User: The target is a DUF7662 domain-containing protein from Hyphomicrobiales, possibly just one domain of it: MATYEMLTHYLAGRRENELILSLDKIEEIIGSPLPVTARKRPQYWANVVKDEQRSPPNRAARKAGYQAFLIPSLQQVRFLKSQN
The starting binder is a nanobody of 126 residues: QVQLVESGGGLVQAGGSLRLSCAVSGRTSSIRAVGWFRQAPGKEREFVATILWRLGVTLYADSVKGRFTISRDTAKNMVFLQMNSLKIEDTALYYCAVARLPKPGSLRSEERYDYWGQGTQVTVSS

Structure prediction before any mutation:
Amino acid sequence: MATYEMLTHYLAGRRENELILSLDKIEEIIGSPLPVTARKRPQYWANVVKDEQRSPPNRAARKAGYQAFLIPSLQQVRFLKSQN
Amino acid sequence: QVQLVESGGGLVQAGGSLRLSCAVSGRTSSIRAVGWFRQAPGKEREFVATILWRLGVTLYADSVKGRFTISRDTAKNMVFLQMNSLKIEDTALYYCAVARLPKPGSLRSEERYDYWGQGTQVTVSS
């Protein structure tokens, strides 16, 4: 399924070291609703031990060179360019 | 309803360039993406490129990356495919297609697209 592919392409076209996107904007980019876990659990976006354990949005952001951090109170995600 | 009219096809030498245009009319408020597909004789129709209508995010088939550029002008309801460094293998009937909201499915898959143009022929000669 290529649902999160468009998030990678959106982020890859950006030049900012940091950007903040609302979860609603992310849904527009991917063209489908986010699961409840993505809206509530910061670990869904940032909790990475191994590549095979990464969630689809975490994997999509990393492919574009960004780390992702959920801000649950604002329903936003902060994307920071990875060092290195 | 959405209507699509392609233009810009023709005969060009290998290494040359062409620019395809797609005029989009009708109910444009529900458009998610506008894409280009192509079909060579005896082959299945294949994905070339697509662009998200509102966001401008692009997606390309591997075979055309670096050579083709998709763009759109939302004010004029136009989508363009700039084709550079054309190869004989690019010879095909090129179709413009619209994917509407809301609907699941890959934008690389022709089944995701709801409306299609008639096609414009691109022929690349050696």
């Amino acid at each position: 399924m290529a649902t999160y592919e468009m998030l990678t392409h959106y982020l890859a076209g950006r030049r900012e070291n940091e950007l903040i996107l609302s979860l609603d904007k992310i849904e527009e980019i991917i063209g489908s609703p986010l699961p409840v876990t993505a809206r509530k659990r910061p670990q869904y976006w940032a909790n990475v031990v191994k590549d095979e354990q990464r969630s689809p949005p975490n994997r999509a952001a990393r492919k574009a060179g960004y780390q992702a951090f959920l801000i649950p109170s604002l329903q936003q995600v902060r994307f920071l360019k990875s060092q290195n | 309803q959405v209507q699509l009219v392609e233009s810009g096809g023709g005969l060009v030498q290998a290494g040359g360039s062409l620019r395809l245009s797609c005029a989009v009319s009708g109910r444009t408020s529900s458009i998610r993406a506008v894409g280009w597909f192509r079909q060579a004789p005896g082959k299945e129709r294949e994905f070339v490129a697509t662009i998200l209508w509102r966001l401008g995010v692009t997606l390309y088939a591997d075979s055309v990356k670096g050579r083709f550029t998709i763009s759109r002008d939302t004010a004029k309801n136009m989508v363009f495919l700039q084709m550079n460094s054309l190869k004989i293998e690019d010879t095909a009937l090129y179709y413009c297609a619209v994917a509407r909201l809301p609907k699941p499915g890959s934008l690389r898959s022709e089944e995701r697209y709801d409306y299609w143009g008639q096609g414009t022929q691109v022929t690349v000669s050696s």
Where do they meet?

Reply: The site includes two helical stretches of the target, around E5 to Y10 and K25 to I30, and their adjoining loops. Numbering is sequential along each chain. The binder's CDR2 supplies a nonpolar face: L52, V57 and L59 gather around target M6, while L55 rests on target E28 and I29. Binder R54 and R108 form salt bridges with target E28 and E5 respectively, and R32 in CDR1 hydrogen-bonds to the target backbone from E28 to I30. All structures and outcomes here are computed predictions, not measurements. Each round is compared with the reference, the best design so far.

User: True or false: L55V, P102F and S109D together strengthen binding.

Reply: False; predicted binding gets weaker. Binder L55 lies against target E28 and I29, while P102 and S109 in CDR3 have no lasting contact. The variant cannot be placed reliably, and no single change can be blamed.

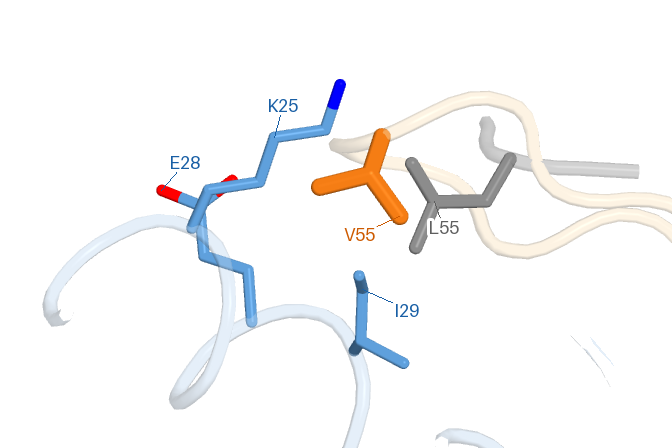
L55V beside target K25, E28 and I29, with the old side chain gray, the new one orange and the target's residues blue. In every panel, a dashed line is a polar contact in that particular model; the text follows the consensus of the predictions, so the two can differ.

User: Is L55V alone a gain or a loss?

Reply: A predicted loss. Valine is shorter than leucine and, in this setting, may reach target E28 and I29 less well, though its placement is uncertain. The starting design remains the reference.

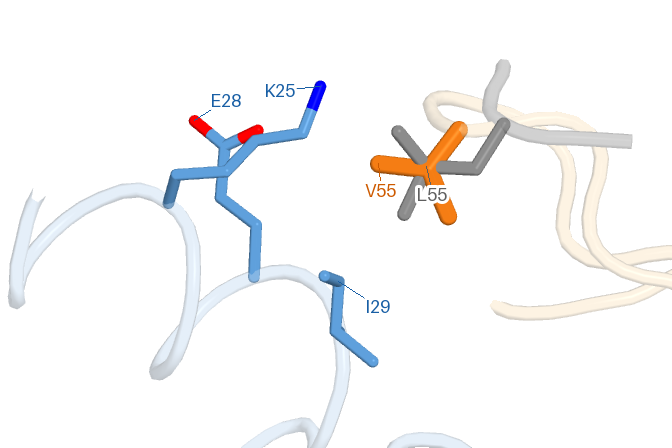
L55V with target K25, E28 and I29.

User: Could L107Y give the binder a tighter hold?

Reply: No, the modelled hold is looser. L107 in CDR3 only grazes target M6. Tyrosine adds a bulky aromatic ring, but without a dependable structure the contacts do not explain the loss.

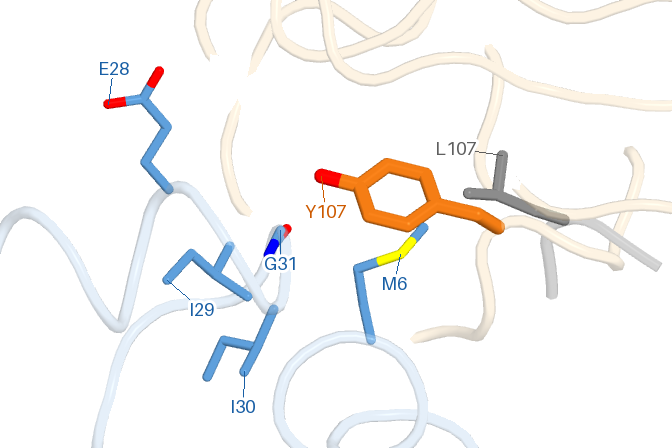
L107Y with target M6 and E28 through G31.

User: Choose one label for P102F, K103R and S106N together: beneficial, detrimental or neutral.

Reply: Detrimental, by prediction. Of these CDR3 residues, S106 brushes target A2 and the others make no persistent contact. The variant's position is unclear, as is the cause.

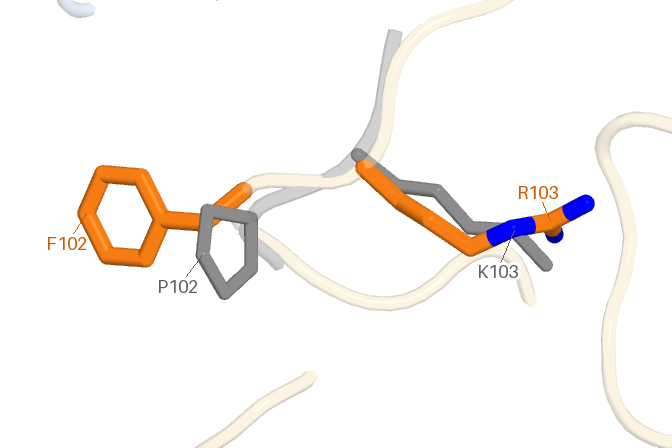
P102F and K103R laid onto the earlier design's pose, with no target residue close enough to draw.

User: Rate L55V with S106N and S109D: helps, hurts or neutral?

Reply: It hurts predicted binding. The set shortens the side chain resting on target E28 and I29, alters the light touch on target A2 and adds a negative charge. No clear arrangement emerges. L55V already loses alone, so this says little about the other two.

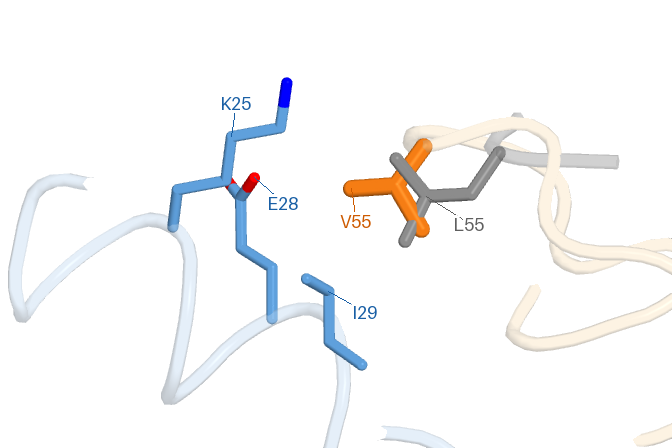
The L55V change near target K25, E28 and I29.

User: What would you expect from P102F by itself?

Reply: Expect weaker binding. Binder P102 has no stable partner on the target, and F102 cannot be located with confidence. Proline restricts the backbone, so replacing it may alter the shape of CDR3.

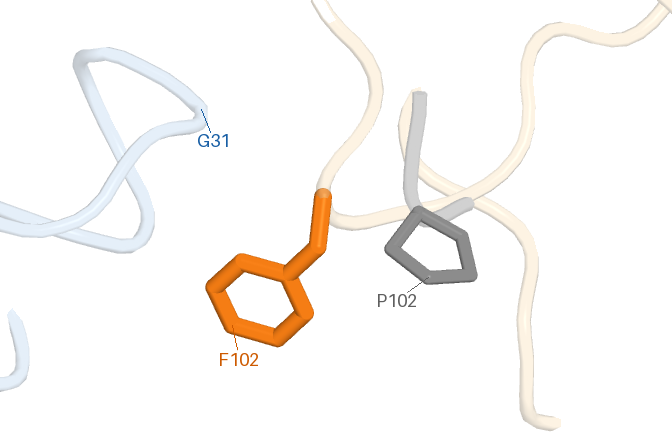
P102F with target G31.

User: True or false: L52N with K103R strengthens binding.

Reply: False; computed binding weakens. Binder L52 sits against target M6, while K103 has no regular contact. Trading leucine for polar asparagine could cost nonpolar contact here, but the variant has no trustworthy placement and the two changes are not separated.

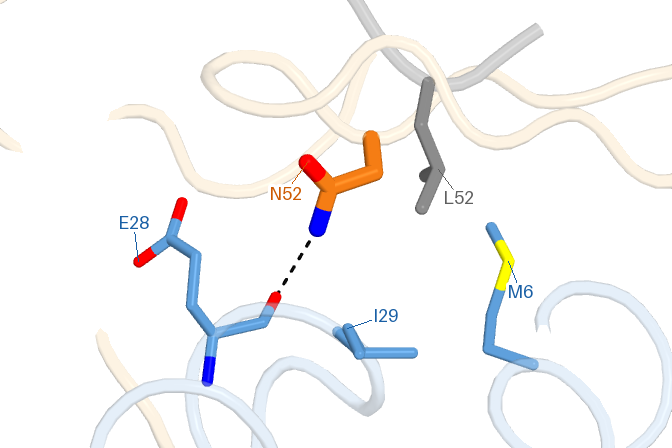
L52N with target M6, E28 and I29.

User: Is P102F combined with L107Y a gain or a loss?

Reply: A predicted gain, and this pair becomes the reference. Where P102 had no lasting contact, F102 lies across target E27, G31, S32 and P33. Y107 presses on target M6, which leucine only grazed.

The binder also shifts. Its R32 loses the hydrogen bonds to the target backbone, L52 gains contact with target I29, and R54 leans on target E28 while coming near the like charge of target K25. Each change loses alone, so the two rings probably support the shifted arrangement jointly, with the target's glycine and proline offering a good surface for phenylalanine.

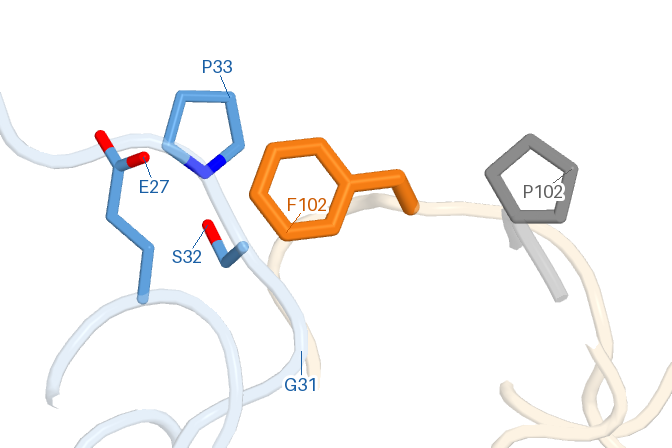
P102F with target E27, G31, S32 and P33.

User: Could L55V tighten the hold of this new reference?

Reply: No, the predicted hold is far looser. Binder L55 now touches target Y10, K25 and I29. Valine may be too short to span them in this setting, though the variant yields no reliable structure to confirm it.

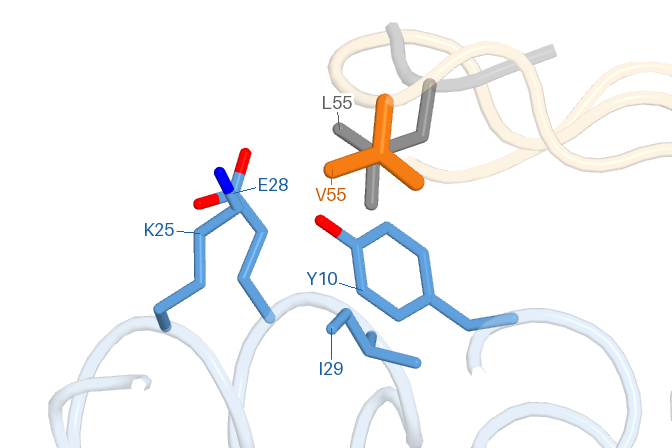
L55V with target Y10, K25, E28 and I29.

User: Which label fits L52K with L55N: beneficial, detrimental or neutral?

Reply: Strongly detrimental in the prediction. Binder L52 covers target M6 and I29, and L55 covers Y10, K25 and I29. The new contacts are unresolved, but putting a charge and an amide on this largely nonpolar patch plausibly carries a cost for shedding their water.

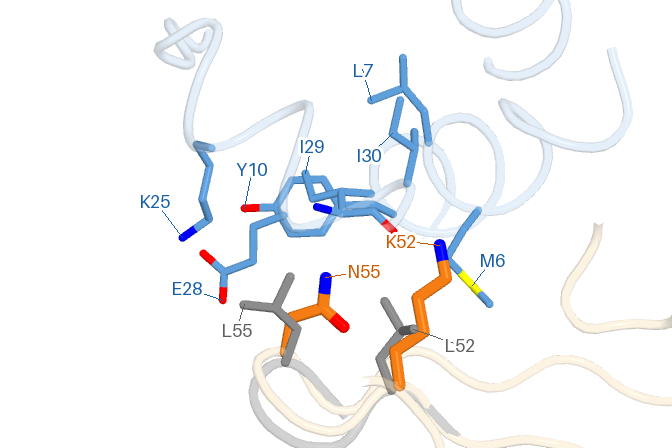
L52K and L55N laid onto the earlier design's pose, near target M6, Y10, K25, E28 and I29.

User: Does the set L59F, P104M and S106T help, hurt or stay neutral?

Reply: It hurts modelled binding badly. Binder L59 fits against target E5, M6 and H9, P104 rests on target S32, and S106 skims target A2 and E5. Larger side chains might crowd these spots, but the variant's position is uncertain and no change is isolated.

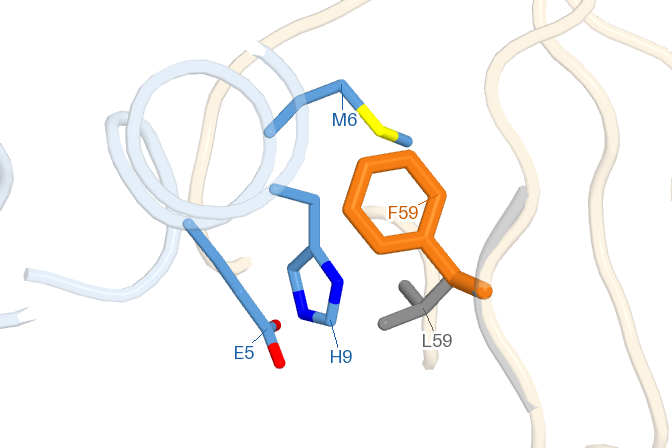
L59F laid onto the earlier design's pose, with target E5, M6 and H9.

User: What would you expect from L59S with Y107Q?

Reply: Expect much weaker binding. Binder L59 and Y107 both contact target M6, and L59 also meets E5 and H9. Smaller, polar replacements probably strip cover from the methionine, although no dependable complex shows where they go.

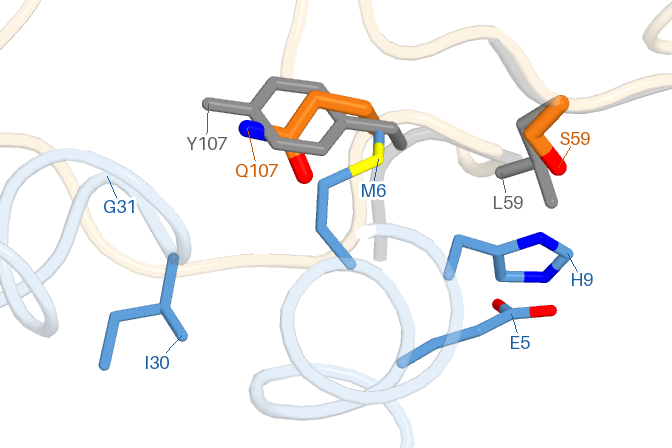
L59S and Y107Q laid onto the earlier design's pose, with target E5, M6, H9, I30 and G31.

User: True or false: S109D strengthens binding.

Reply: False; predicted binding is weaker. Binder S109 has no consistent target contact, and the variant cannot be placed firmly, so contacts give no explanation. An added negative charge may be unwelcome at a site rich in glutamates.

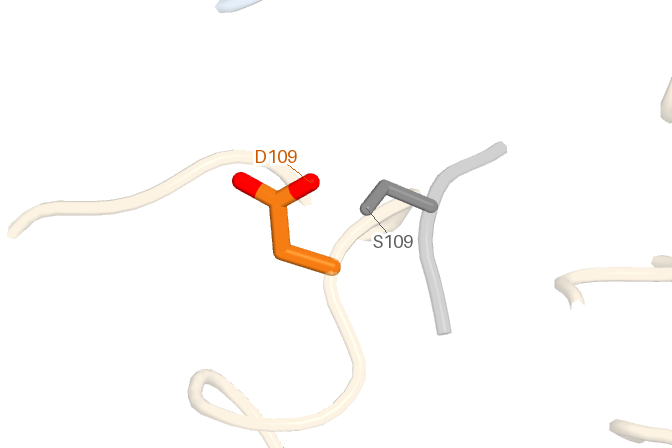
S109D, with no target residue near enough to draw.

User: Is P104Q a gain or a loss?

Reply: A large predicted loss. P104 in CDR3 sits against target S32, and the glutamine variant has no settled position. Proline probably provides both a compact contact and a loop stiffness that flexible glutamine lacks.

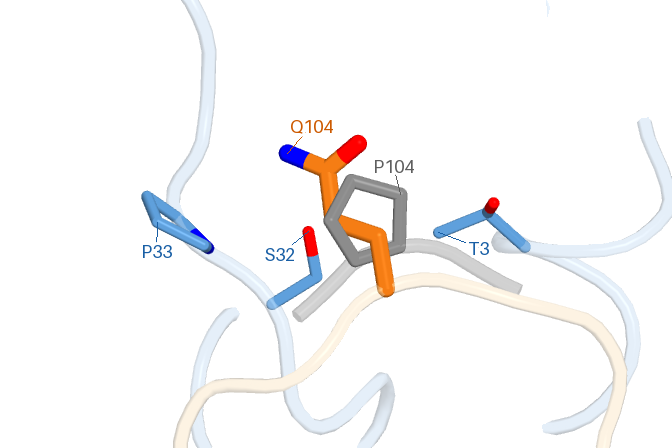
P104Q laid onto the earlier design's pose, with target T3, S32 and P33.

User: Could L52N, L55V and S106N together give a tighter hold?

Reply: Yes, a far tighter predicted hold, and all three enter the reference. Binder L52 rested on target M6 and I29; N52 keeps the M6 contact and hydrogen-bonds to the backbone of E28 and I29. V55 keeps target Y10 and I29 and touches E28 in place of K25. N106 settles against target A2, which serine only brushed. Binder R54 is also no longer close to the like charge of target K25.

The amide of N52 may satisfy backbone groups that binder R32 released in the earlier shift, but no change can take sole credit. Each appears in losing variants, and L55V alone loses heavily on the same reference, so its value depends on its partners.

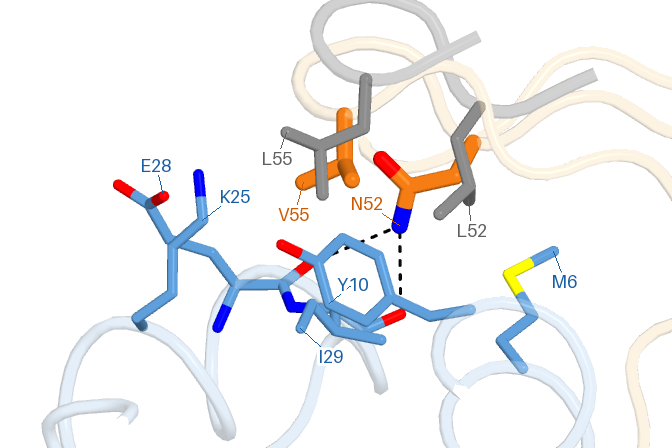
L52N and L55V with target M6, Y10, K25, E28 and I29.

User: Choose a label for G105T: beneficial, detrimental or neutral.

Reply: Detrimental, as computed, so glycine stays. The backbone of G105 in CDR3 hydrogen-bonds to target T3. T105 lacks that bond and only skims target M1, T3 and S32. Glycine likely permits a close approach or a backbone turn that branched threonine resists.

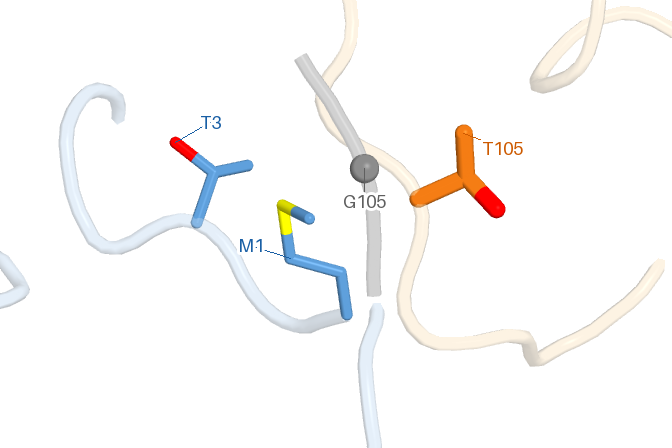
G105T with target M1 and T3.

User: Rate R100S: helps, hurts or neutral?

Reply: It helps predicted binding and is kept. Neither arginine nor serine at this CDR3 position holds a steady contact with the target, and elsewhere binder R54 stops leaning on target E28. The contacts do not explain the gain; an indirect effect on the loop is possible.

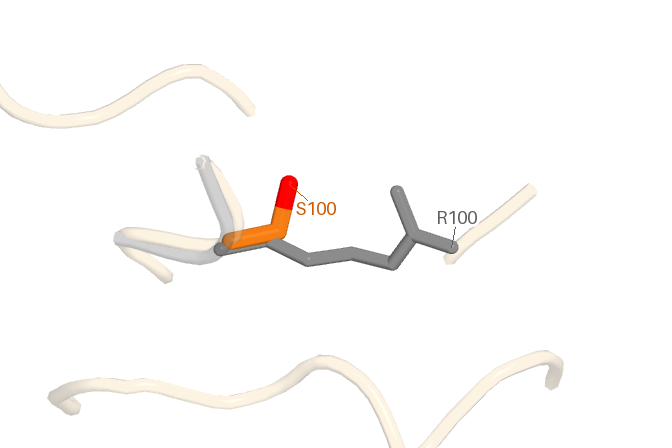
R100S, with no target residue close enough to show.

User: Which design is best overall?

Reply: The one carrying L52N, L55V, R100S, P102F, S106N and L107Y: QVQLVESGGGLVQAGGSLRLSCAVSGRTSSIRAVGWFRQAPGKEREFVATINWRVGVTLYADSVKGRFTISRDTAKNMVFLQMNSLKIEDTALYYCAVASLFKPGNYRSEERYDYWGQGTQVTVSS
It is predicted to bind far better than the start, with moderate confidence in the modelled interface.

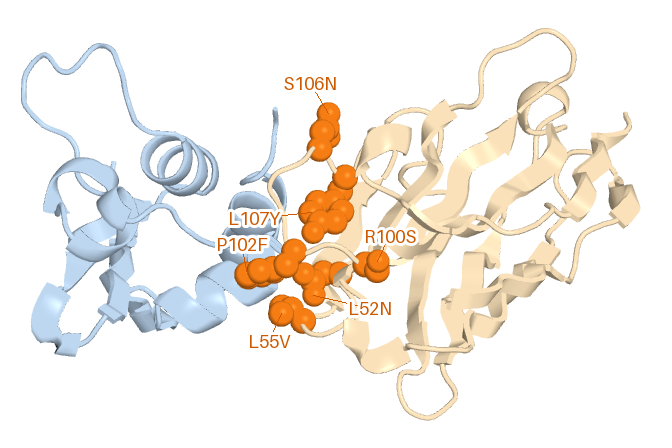
The whole final complex, with the target pale blue, the binder pale orange and the side chains that differ from the start as orange spheres.

User: What does this target want from a binder?

Reply: The predictions favor nonpolar cover over target M6, H9, Y10 and I29, shared among binder V55, V57, L59 and Y107. They also favor hydrogen bonds to the target's exposed backbone: binder N52 to E28 and I29, Y107 to I30, and R112 and the backbone of K103 to G31. Valine at 55 is favored only in company with asparagines at 52 and 106.

In CDR3, they favor aromatic rings at 102 and 107 as a pair, with F102 on target E27 and the G31 to P33 loop. Binder P104 and G105 fit closely by target T3, N106 meets target A2, and positive R108 pairs with target E5. Serine is preferred to arginine at binder position 100.

They disfavor glutamine at binder position 104, threonine at 105 and aspartate at 109, along with the combinations that put lysine at 52 or replace L59. They also caution against discarding a change for losing alone, since it may help alongside the right partner.